# Antibody changes at the ThiS interface

The target is the thiamine biosynthesis protein ThiS from Chloroflexota.

Target sequence: MDTVKIVLRDQEYEVKSGMTLRDALTKLGINRESVLATRQGELITDDEILRPGETIRLVAVISGG

Starting antibody Fv, numbered sequentially along each chain: VH: QVQLVQSGAEVKKPGSSVKVSCKASGGSISESAISWVRQAPGQGLEWMGWIDPKRGKTNYAQKFQGRVIITADESSNTAYMELNSLKSEDTAVYYCAKAWMTIIAWDDRIIVDRLLIWGQGTMVTVSS VL: DIVLTQTPLSLPVSLGDQASISCRSSQSLLDSDGNNSLHWYLQKPGQSPKLLIYKASNRFSGVPDRFSGSGSGTDFTLKISRVEAEDLGVYFCSQSTDSSTITFGAGTKLELK

Backbone model:
Amino acid sequence: MDTVKIVLRDQEYEVKSGMTLRDALTKLGINRESVLATRQGELITDDEILRPGETIRLVAVISGG
Amino acid sequence: QVQLVQSGAEVKKPGSSVKVSCKASGGSISESAISWVRQAPGQGLEWMGWIDPKRGKTNYAQKFQGRVIITADESSNTAYMELNSLKSEDTAVYYCAKAWMTIIAWDDRIIVDRLLIWGQGTMVTVSS
Amino acid sequence: DIVLTQTPLSLPVSLGDQASISCRSSQSLLDSDGNNSLHWYLQKPGQSPKLLIYKASNRFSGVPDRFSGSGSGTDFTLKISRVEAEDLGVYFCSQSTDSSTITFGAGTKLELK
């Protein structure tokens, strides 16, 4: 599989592998400051390269404005 | 926990229209797709269409194309289904349901999937 | 359109019985990820439907483990290992493989003998 799944609440986004999480969030219109990301339960930063076949889980966070 | 509460039962004459509301609580209507499904008395389930409130996209079952209008109002956290040109065959319980949604980023395609949480249903009776 | 055929349409049981319900699809529901977009719902008397099993074999939150789903491609089965009174009602299979068309089986009524 050359795609990555990004999950936020009850929505799933499929994107191509090989881009950074930051680039993927930008393409999806998701504010990277409004979410935390995990890979297999571990927090990751938005400069991580997305790996084929993986699932990245996002959790919405409260912004102080 | 998200809950969907629908408007009350309606009795309609043939040729008229009905608009059923579906209000979300415990979460935003824009967090997922909202699908509409109906069930005639003693019959099975029939999908009518869905809306993605965040992107404003709709998709209607071919049987209802031209007669059904599905909308959402984010400010009232409510989705609506309007069915026009009612016939006696449209007598049914109408359900809204929150659906899992997959967005295919490279071709802007939306796949609306399993129905996670259902409203309580709205009986619409069409009789002369 | 994809047609889902459920059998049996009526399934009389005694409490404690194992029950098995079949759903057959006119087309394969297997996607490129190896998932089947086949779901099971239970509609208890006087209630709206509720999701039980999604993608053929995954139990939805709060669903007891006596419910299990299996199958792939065109043939799918829902099993209840020991029927309880709260399990009575109508079971629907559903497919969502094509986002422009969503269909349901005709339903299987699980009822007491």
């Amino acid at each position: 599989m050359d795609t990555v799944k990004i999950v936020l609440r009850d929505q799933e986004y499929e994107v191509k592998s090989g881009m950074t999480l930051r680039d993927a969030l930008t393409k999806l219109g998701i504010n990277r400051e409004s979410v935390l990301a995990t890979r297999q339960g571990e927090l990751i930063t938005d400069d991580e390269i997305l790996r084929p076949g993986e699932t990245i889980r996002l959790v919405a966070v409260i912004s102080g404005g | 926990q998200v809950q969907l509460v629908q408007s009350g039962a309606e009795v309609k004459k043939p040729g008229s229209s009905v608009k059923v509301s579906c209000k979300a609580s415990g979460g935003s209507i824009s967090e997922s797709a909202i699908s509409w499904v109906r069930q005639a008395p003693g019959q099975g389930l029939e999908w009518m269409g869905w809306i993605d409130p965040k992107r404003g996209k709709t998709n209607y079952a071919q049987k209802f194309q031209g007669r059904v209008i599905i909308t959402a109002d984010e400010s009232s956290n409510t989705a609506y289904m309007e069915l026009n040109s009612l016939k006696s065959e449209d007598t049914a319980v109408y359900y809204c349901a929150k659906a899992w949604m997959t967005i295919i980023a490279w071709d802007d395609r939306i796949i609306v999937d399993r129905l996670l949480i259902w409203g309580q249903g709205t009986m619409v009776t069409v009789s002369s | 359109d994809i047609v889902l055929t459920q059998t049996p349409l009526s399934l009389p049981v005694s409490l404690g019985d194992q029950a098995s319900i079949s759903c057959r699809s006119s087309q394969s529901l297997l996607d490129s990820d190896g998932n089947n977009s086949l779901h099971w719902y239970l509609q208890k008397p006087g209630q709206s439907p509720k999701l039980l099993i999604y993608k053929a074999s995954n139990r939805f939150s709060g669903v007891p483990d006596r419910f299990s789903g299996s199958g792939s491609g065109t043939d799918f089965t829902l099993k209840i290992s020991r029927v309880e009174a709260e399990d009575l009602g109508v079971y629907f299979c559903s497919q969502s493989t094509d986002s422009s068309t969503i269909t349901f089986g005709a339903g299987t009524k699980l009822e007491l003998k």

All structures and binding effects described here are computed, and none is measured.

## CDR-H3 along the target's strand

Heavy-chain Trp100 lies against the target's Val7, Asp10 and Glu12. What follows from changing tryptophan 100 to arginine?

Prediction: The mutant underperforms the starting design in silico. Arg100 packs only against Asp10, and heavy-chain Glu31 stops packing against the target's Arg9. Despite the nearby acids, a positive charge seems a poor substitute for a broad aromatic surface.

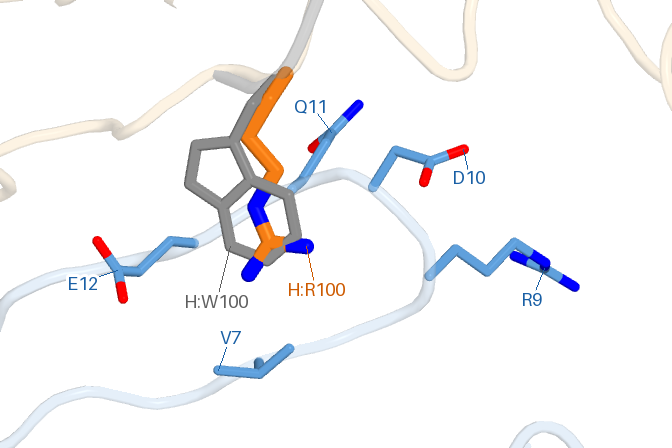
Heavy-chain tryptophan 100 to arginine, with the old side chain gray, the new one orange, and target Val7, Arg9, Asp10, Gln11 and Glu12 blue. Only one of the repeated predictions is pictured each time, with dashes for its possible hydrogen bonds; the description keeps to bonds found in a majority of the models.

Heavy-chain Met101 rests on the target's Gln11 and forms backbone-to-backbone hydrogen bonds with Asp10 and Glu12. How does methionine 101 to tyrosine fare?

Prediction: It scores far below the incumbent, still the starting design. No reliable pose emerges, but a rigid ring may be hard to fit where the backbones come so close.

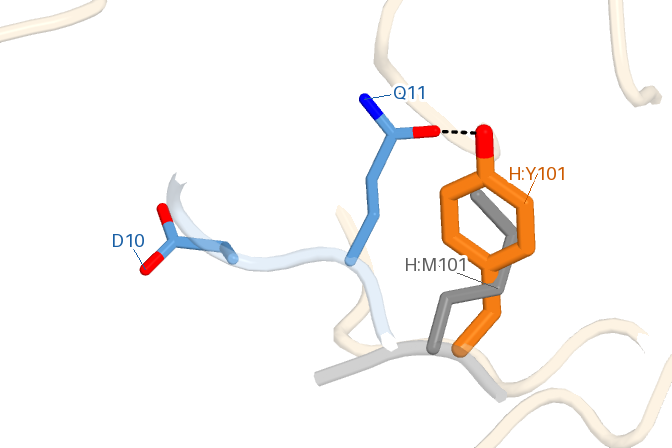
Heavy-chain methionine 101 to tyrosine, beside target Asp10 and Gln11.

Heavy-chain Ile104 touches the target's Glu14, and Leu116 touches its Asp10. What if isoleucine 104 to phenylalanine is paired with leucine 116 to tyrosine?

Prediction: The modelled interaction gets weaker, and the antibody's placement becomes uncertain. Either ring could be too bulky, but the pair cannot tell us which.

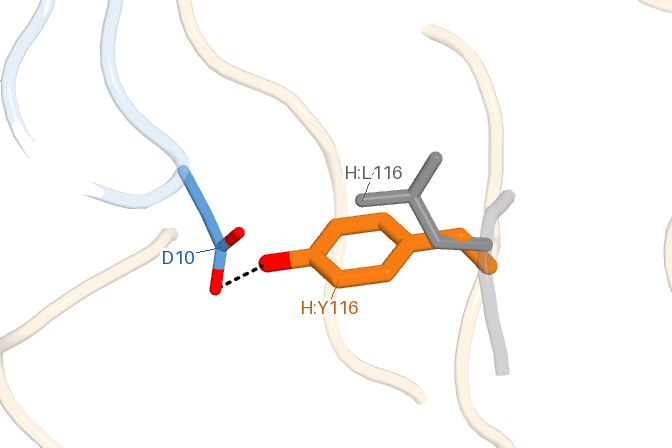
Heavy-chain leucine 116 to tyrosine, near target Asp10.

Heavy-chain Ile103 packs against the target's Gln11 and Tyr13 and pairs its backbone with Glu12 and Glu14. Trp106 covers target Thr3, Glu14, Val15 and Lys16. What comes of isoleucine 103 to valine with tryptophan 106 to glycine?

Prediction: These changes are expected to hurt binding badly. There is no trustworthy pose to inspect. Both remove packing surface, and glycine may also loosen the loop.

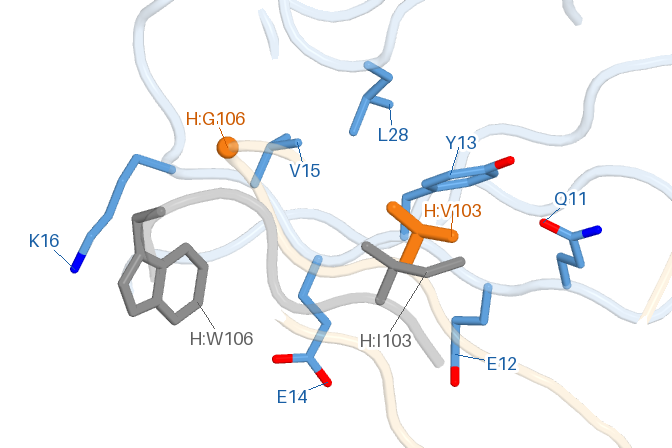
Heavy-chain isoleucine 103 to valine and tryptophan 106 to glycine, overlaid on the earlier pose with target Gln11 through Lys16 and Leu28.

## The flanking loops and CDR-H3 side chains

In CDR-H1, heavy-chain Glu31 packs and forms a salt bridge with the target's Arg9, while its backbone hydrogen-bonds to Gln11. In CDR-H2, Arg55 hydrogen-bonds to target Gln11 and Tyr13. What is the effect of glutamate 31 to lysine plus arginine 55 to tryptophan?

Prediction: The pair is predicted to diminish binding. Lys31 only grazes Gln11, Trp55 makes no lasting contact, and heavy-chain Lys98 stops packing against the target's Asp10. The lost polar bonds and a positive charge near Arg9 are both plausible causes.

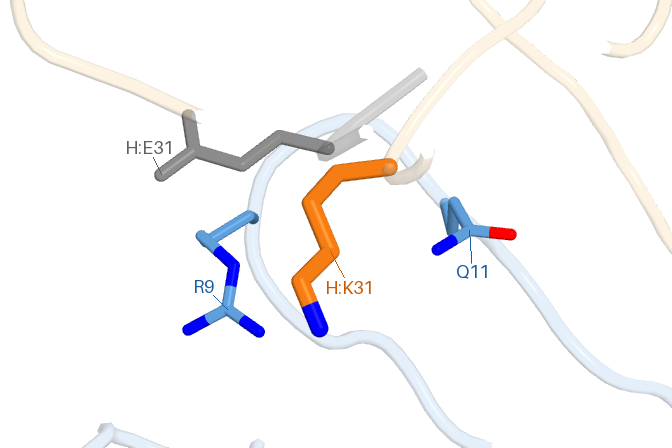
Heavy-chain glutamate 31 to lysine, with target Arg9 and Gln11.

Heavy-chain Ile104 and Leu116 still contact the target's Glu14 and Asp10, respectively. How does isoleucine 104 to leucine do alongside leucine 116 to tyrosine?

Prediction: This mutant greatly underperforms in silico and has no dependable pose. Tyr116 is common to both mutants at these positions, which makes it suspect, but moving the side-chain branch at 104 could also matter.

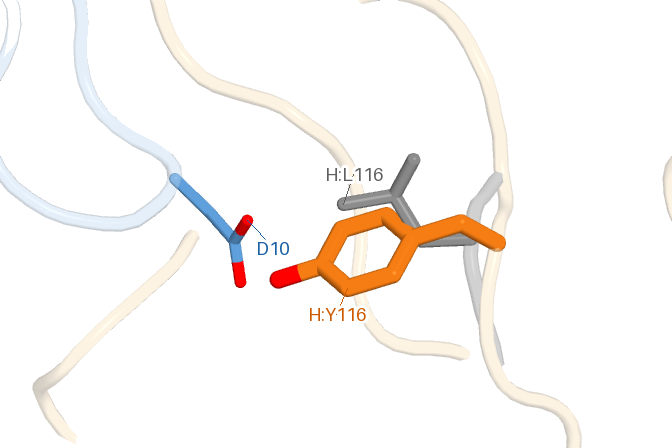
Heavy-chain leucine 116 to tyrosine, overlaid on the earlier pose near target Asp10.

Heavy-chain Trp106 spans the target's Thr3 and Glu14 through Lys16, whereas Asp113 has no steady contact. What happens with tryptophan 106 to tyrosine and aspartate 113 to serine?

Prediction: The mutant outperforms the incumbent in silico and replaces it. Tyr106 covers the same residues, Ser113 makes no steady contact either, and heavy-chain Ala105 no longer packs against target Val15. These contacts do not explain the gain, though shedding a negative charge might suit this acidic stretch of the target.

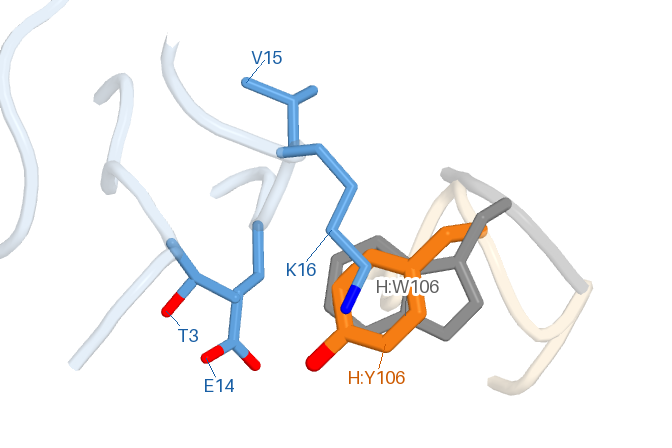
Heavy-chain tryptophan 106 to tyrosine, against target Thr3, Glu14, Val15 and Lys16.

Heavy-chain Lys98 both packs against the target's Asp10 and forms a salt bridge with it, while Ile104 lies on Glu14. Where does lysine 98 to arginine with isoleucine 104 to asparagine rank?

Prediction: It scores far below the incumbent. Arg98 keeps the salt bridge without the packing, and Asn104 hardly reaches Glu14. Preserving charge is apparently not enough here, although either change could be responsible.

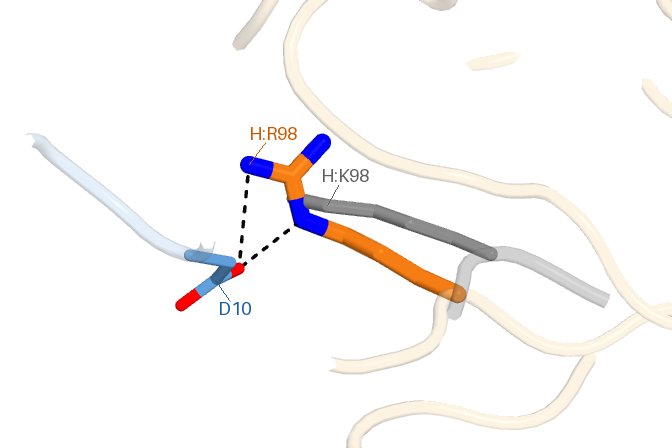
Heavy-chain lysine 98 to arginine, beside target Asp10.

What about heavy-chain isoleucine 104 to valine alone, shortening the side chain that meets the target's Glu14?

Prediction: Modelled binding is about the same, and the incumbent stays. Val104 only brushes Glu14, so that packing seems to count for little. Valine shares isoleucine's strand-favoring branch at the beta carbon, which may matter more.

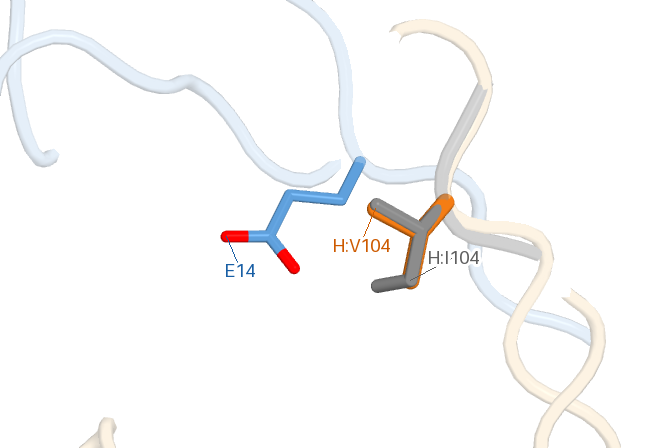
Heavy-chain isoleucine 104 to valine, near target Glu14.

Heavy-chain Met101 packs on the target's Gln11 and pairs its backbone with Asp10 and Glu12. Ala105 pairs its backbone with target Glu14. What results from methionine 101 to alanine with alanine 105 to valine?

Prediction: The modelled interaction gets stronger, making this mutant the incumbent. Both positions keep their backbone bonds. Ala101 gives up the Gln11 packing, while Val105 nestles against target Tyr13, Glu14, Val15 and Lys27. Filling that partly hydrophobic patch is a likely benefit, though neither change is tested alone.

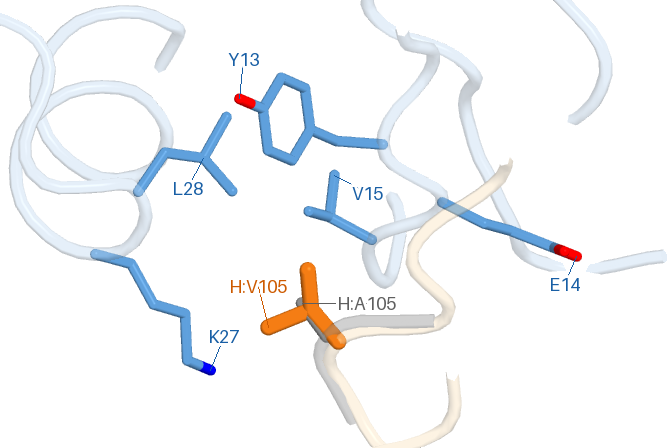
Heavy-chain alanine 105 to valine, among target Tyr13, Glu14, Val15, Lys27 and Leu28.

Heavy-chain Val105 fills that patch, and Tyr106 now hydrogen-bonds to the target's Glu14 besides packing. How do valine 105 to serine and tyrosine 106 to phenylalanine compare?

Prediction: Together they are expected to hurt binding. Ser105 keeps the backbone pairing and adds a hydrogen bond to Glu14's backbone, but loses valine's packing. Phe106 retains the ring contacts without the hydrogen bond. Serine's new bond apparently cannot offset these losses.

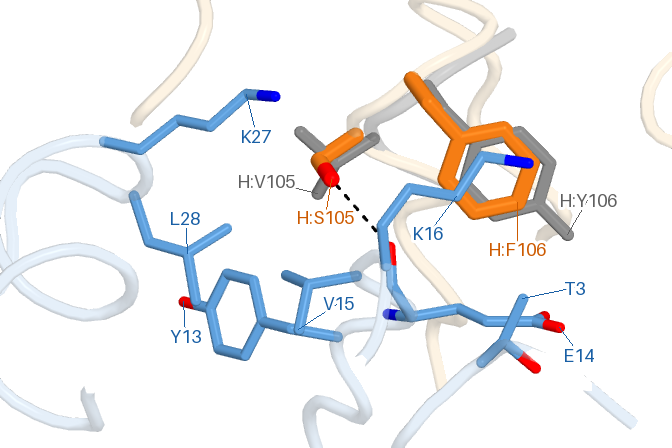
Heavy-chain valine 105 to serine and tyrosine 106 to phenylalanine, with target Thr3, Tyr13 through Lys16, Lys27 and Leu28.

## Around the target's Arg9 and Asp10 loop

Heavy-chain Ser32, in CDR-H1, only skims the target's Asp10 and Gln11. What does serine 32 to histidine do?

Prediction: It is predicted to boost binding and becomes the incumbent. His32 packs against Asp10 and hydrogen-bonds to it, although heavy-chain Trp100 loses a hydrogen bond it had been making to target Glu12. The larger polar ring probably bridges a gap that serine leaves open.

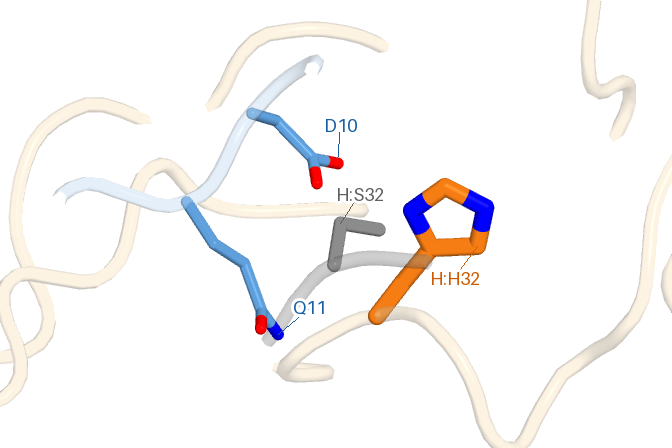
Heavy-chain serine 32 to histidine, beside target Asp10 and Gln11.

Heavy-chain Ala101 meets the target's Asp10 and Glu12 through its backbone, and Ile104 now scarcely touches Glu14. What is the effect of alanine 101 to leucine with isoleucine 104 to leucine?

Prediction: The modelled interaction gets much weaker. Leu101 keeps the backbone bonds and packs on Gln11, and Leu104 packs on Glu14. However, heavy-chain His32 loses its hold on Asp10, Ile103 stops packing on Gln11, and light-chain Lys55 approaches the like-charged target Lys5. The leucines may gain contacts by displacing more useful ones.

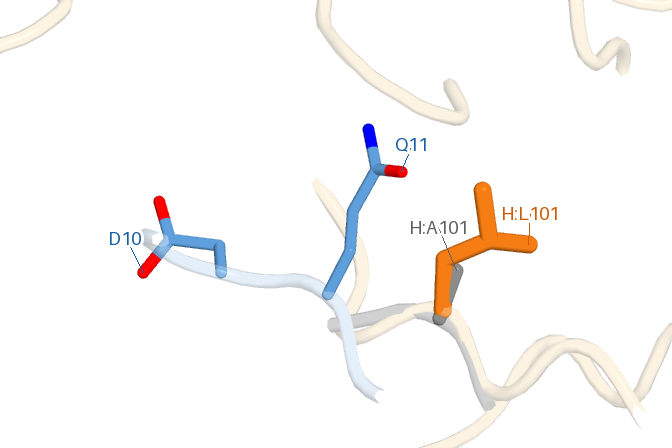
Heavy-chain alanine 101 to leucine, near target Asp10 and Gln11.

Heavy-chain Leu116 leans against the target's Asp10. How does leucine 116 to glutamine fare?

Prediction: The mutant underperforms in silico. Gln116 makes only glancing contact with Asp10, and heavy-chain Val105 stops packing on target Glu14. Leucine's shape seems more useful here than a polar group, even beside an acid.

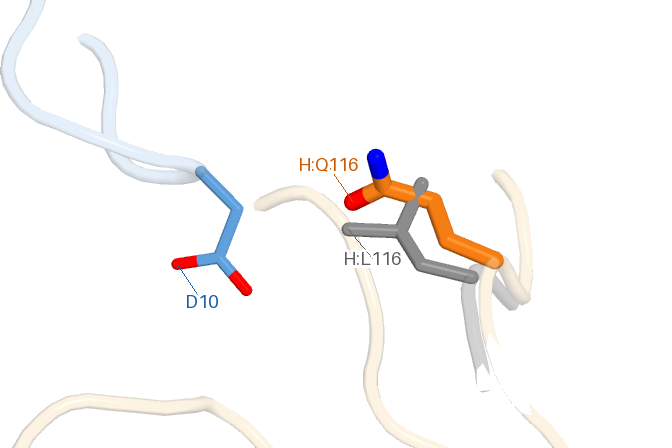
Heavy-chain leucine 116 to glutamine, next to target Asp10.

Heavy-chain Ala99 is just within reach of the target's Asp10. What follows from alanine 99 to leucine?

Prediction: This change is predicted to diminish binding. Leu99 finds no steady target contact, heavy-chain His32 loses its packing and hydrogen bond with Asp10, and Arg55 loses its bond to Gln11. The added bulk probably disturbs the neighboring loops.

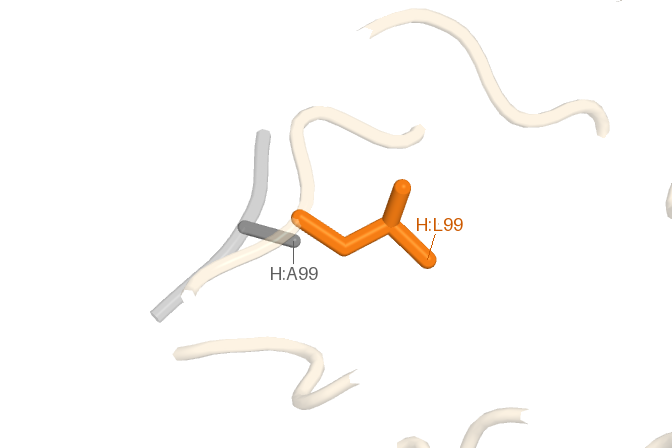
Heavy-chain alanine 99 to leucine, with no target residue near enough to draw.

Heavy-chain Glu31 now contacts only the target's Gln11, through a backbone hydrogen bond. Thr102 packs against target Glu12 and hydrogen-bonds to it. What comes of glutamate 31 to glutamine with threonine 102 to lysine?

Prediction: The mutant scores about level with the incumbent, which is retained. Gln31 keeps the backbone bond and adds a hydrogen bond to Arg9. Lys102 packs on Glu12 and Glu14 and forms a salt bridge with Glu14, but loses threonine's hydrogen bond and sits near target Lys5. Heavy-chain Trp100 regains its bond to Glu12, while light-chain Asp33 nears that same acid. Attractions and repulsions may cancel.

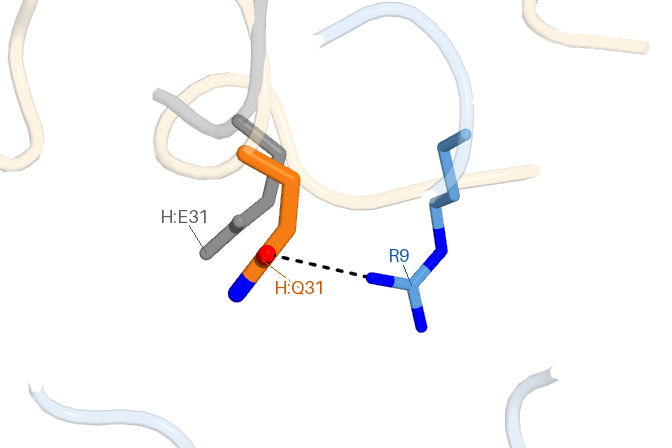
Heavy-chain glutamate 31 to glutamine, beside target Arg9.

## The whole interface

The best design carries heavy-chain His32, Ala101, Val105, Tyr106 and Ser113. It scores far above the starting design, and its predicted interface is confident.

Final sequence: VH: QVQLVQSGAEVKKPGSSVKVSCKASGGSISEHAISWVRQAPGQGLEWMGWIDPKRGKTNYAQKFQGRVIITADESSNTAYMELNSLKSEDTAVYYCAKAWATIIVYDDRIIVSRLLIWGQGTMVTVSS VL: DIVLTQTPLSLPVSLGDQASISCRSSQSLLDSDGNNSLHWYLQKPGQSPKLLIYKASNRFSGVPDRFSGSGSGTDFTLKISRVEAEDLGVYFCSQSTDSSTITFGAGTKLELK

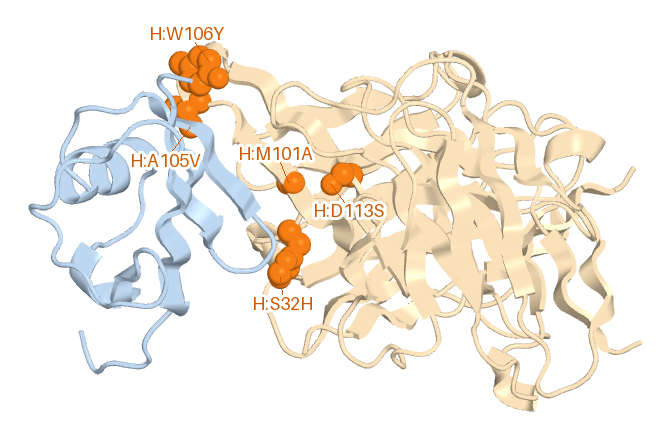
The final complex, with the target pale blue, the antibody pale orange, and side chains that differ from the start as orange spheres.

The predictions favor a CDR-H3 that runs along the target's strand, with heavy-chain positions 101, 103 and 105 pairing their backbones with target Asp10, Glu12 and Glu14. The preferred heavy-chain side chains are tryptophan at 100, a small residue at 101, isoleucine at 103, a beta-branched hydrophobic residue at 104, valine at 105 and tyrosine at 106. Several of these preferences rest on paired changes.

Around the target's Asp10, the models favor heavy-chain His32, Lys98 and Leu116, with Arg55 bonding to nearby Gln11 and Tyr13. Light-chain Asp33 adds a salt bridge to target Lys5. Heavy-chain positions 31 and 102 appear more tolerant, accepting glutamine and lysine together.

The predictions argue against extra bulk at heavy-chain 99, tyrosine at 101, and replacing the nonpolar packing at 100 or 116 with polar groups. They also discourage, less conclusively, leucine at 101 or 104, tyrosine at 116, and stripping away the side-chain packing at 105 or 106.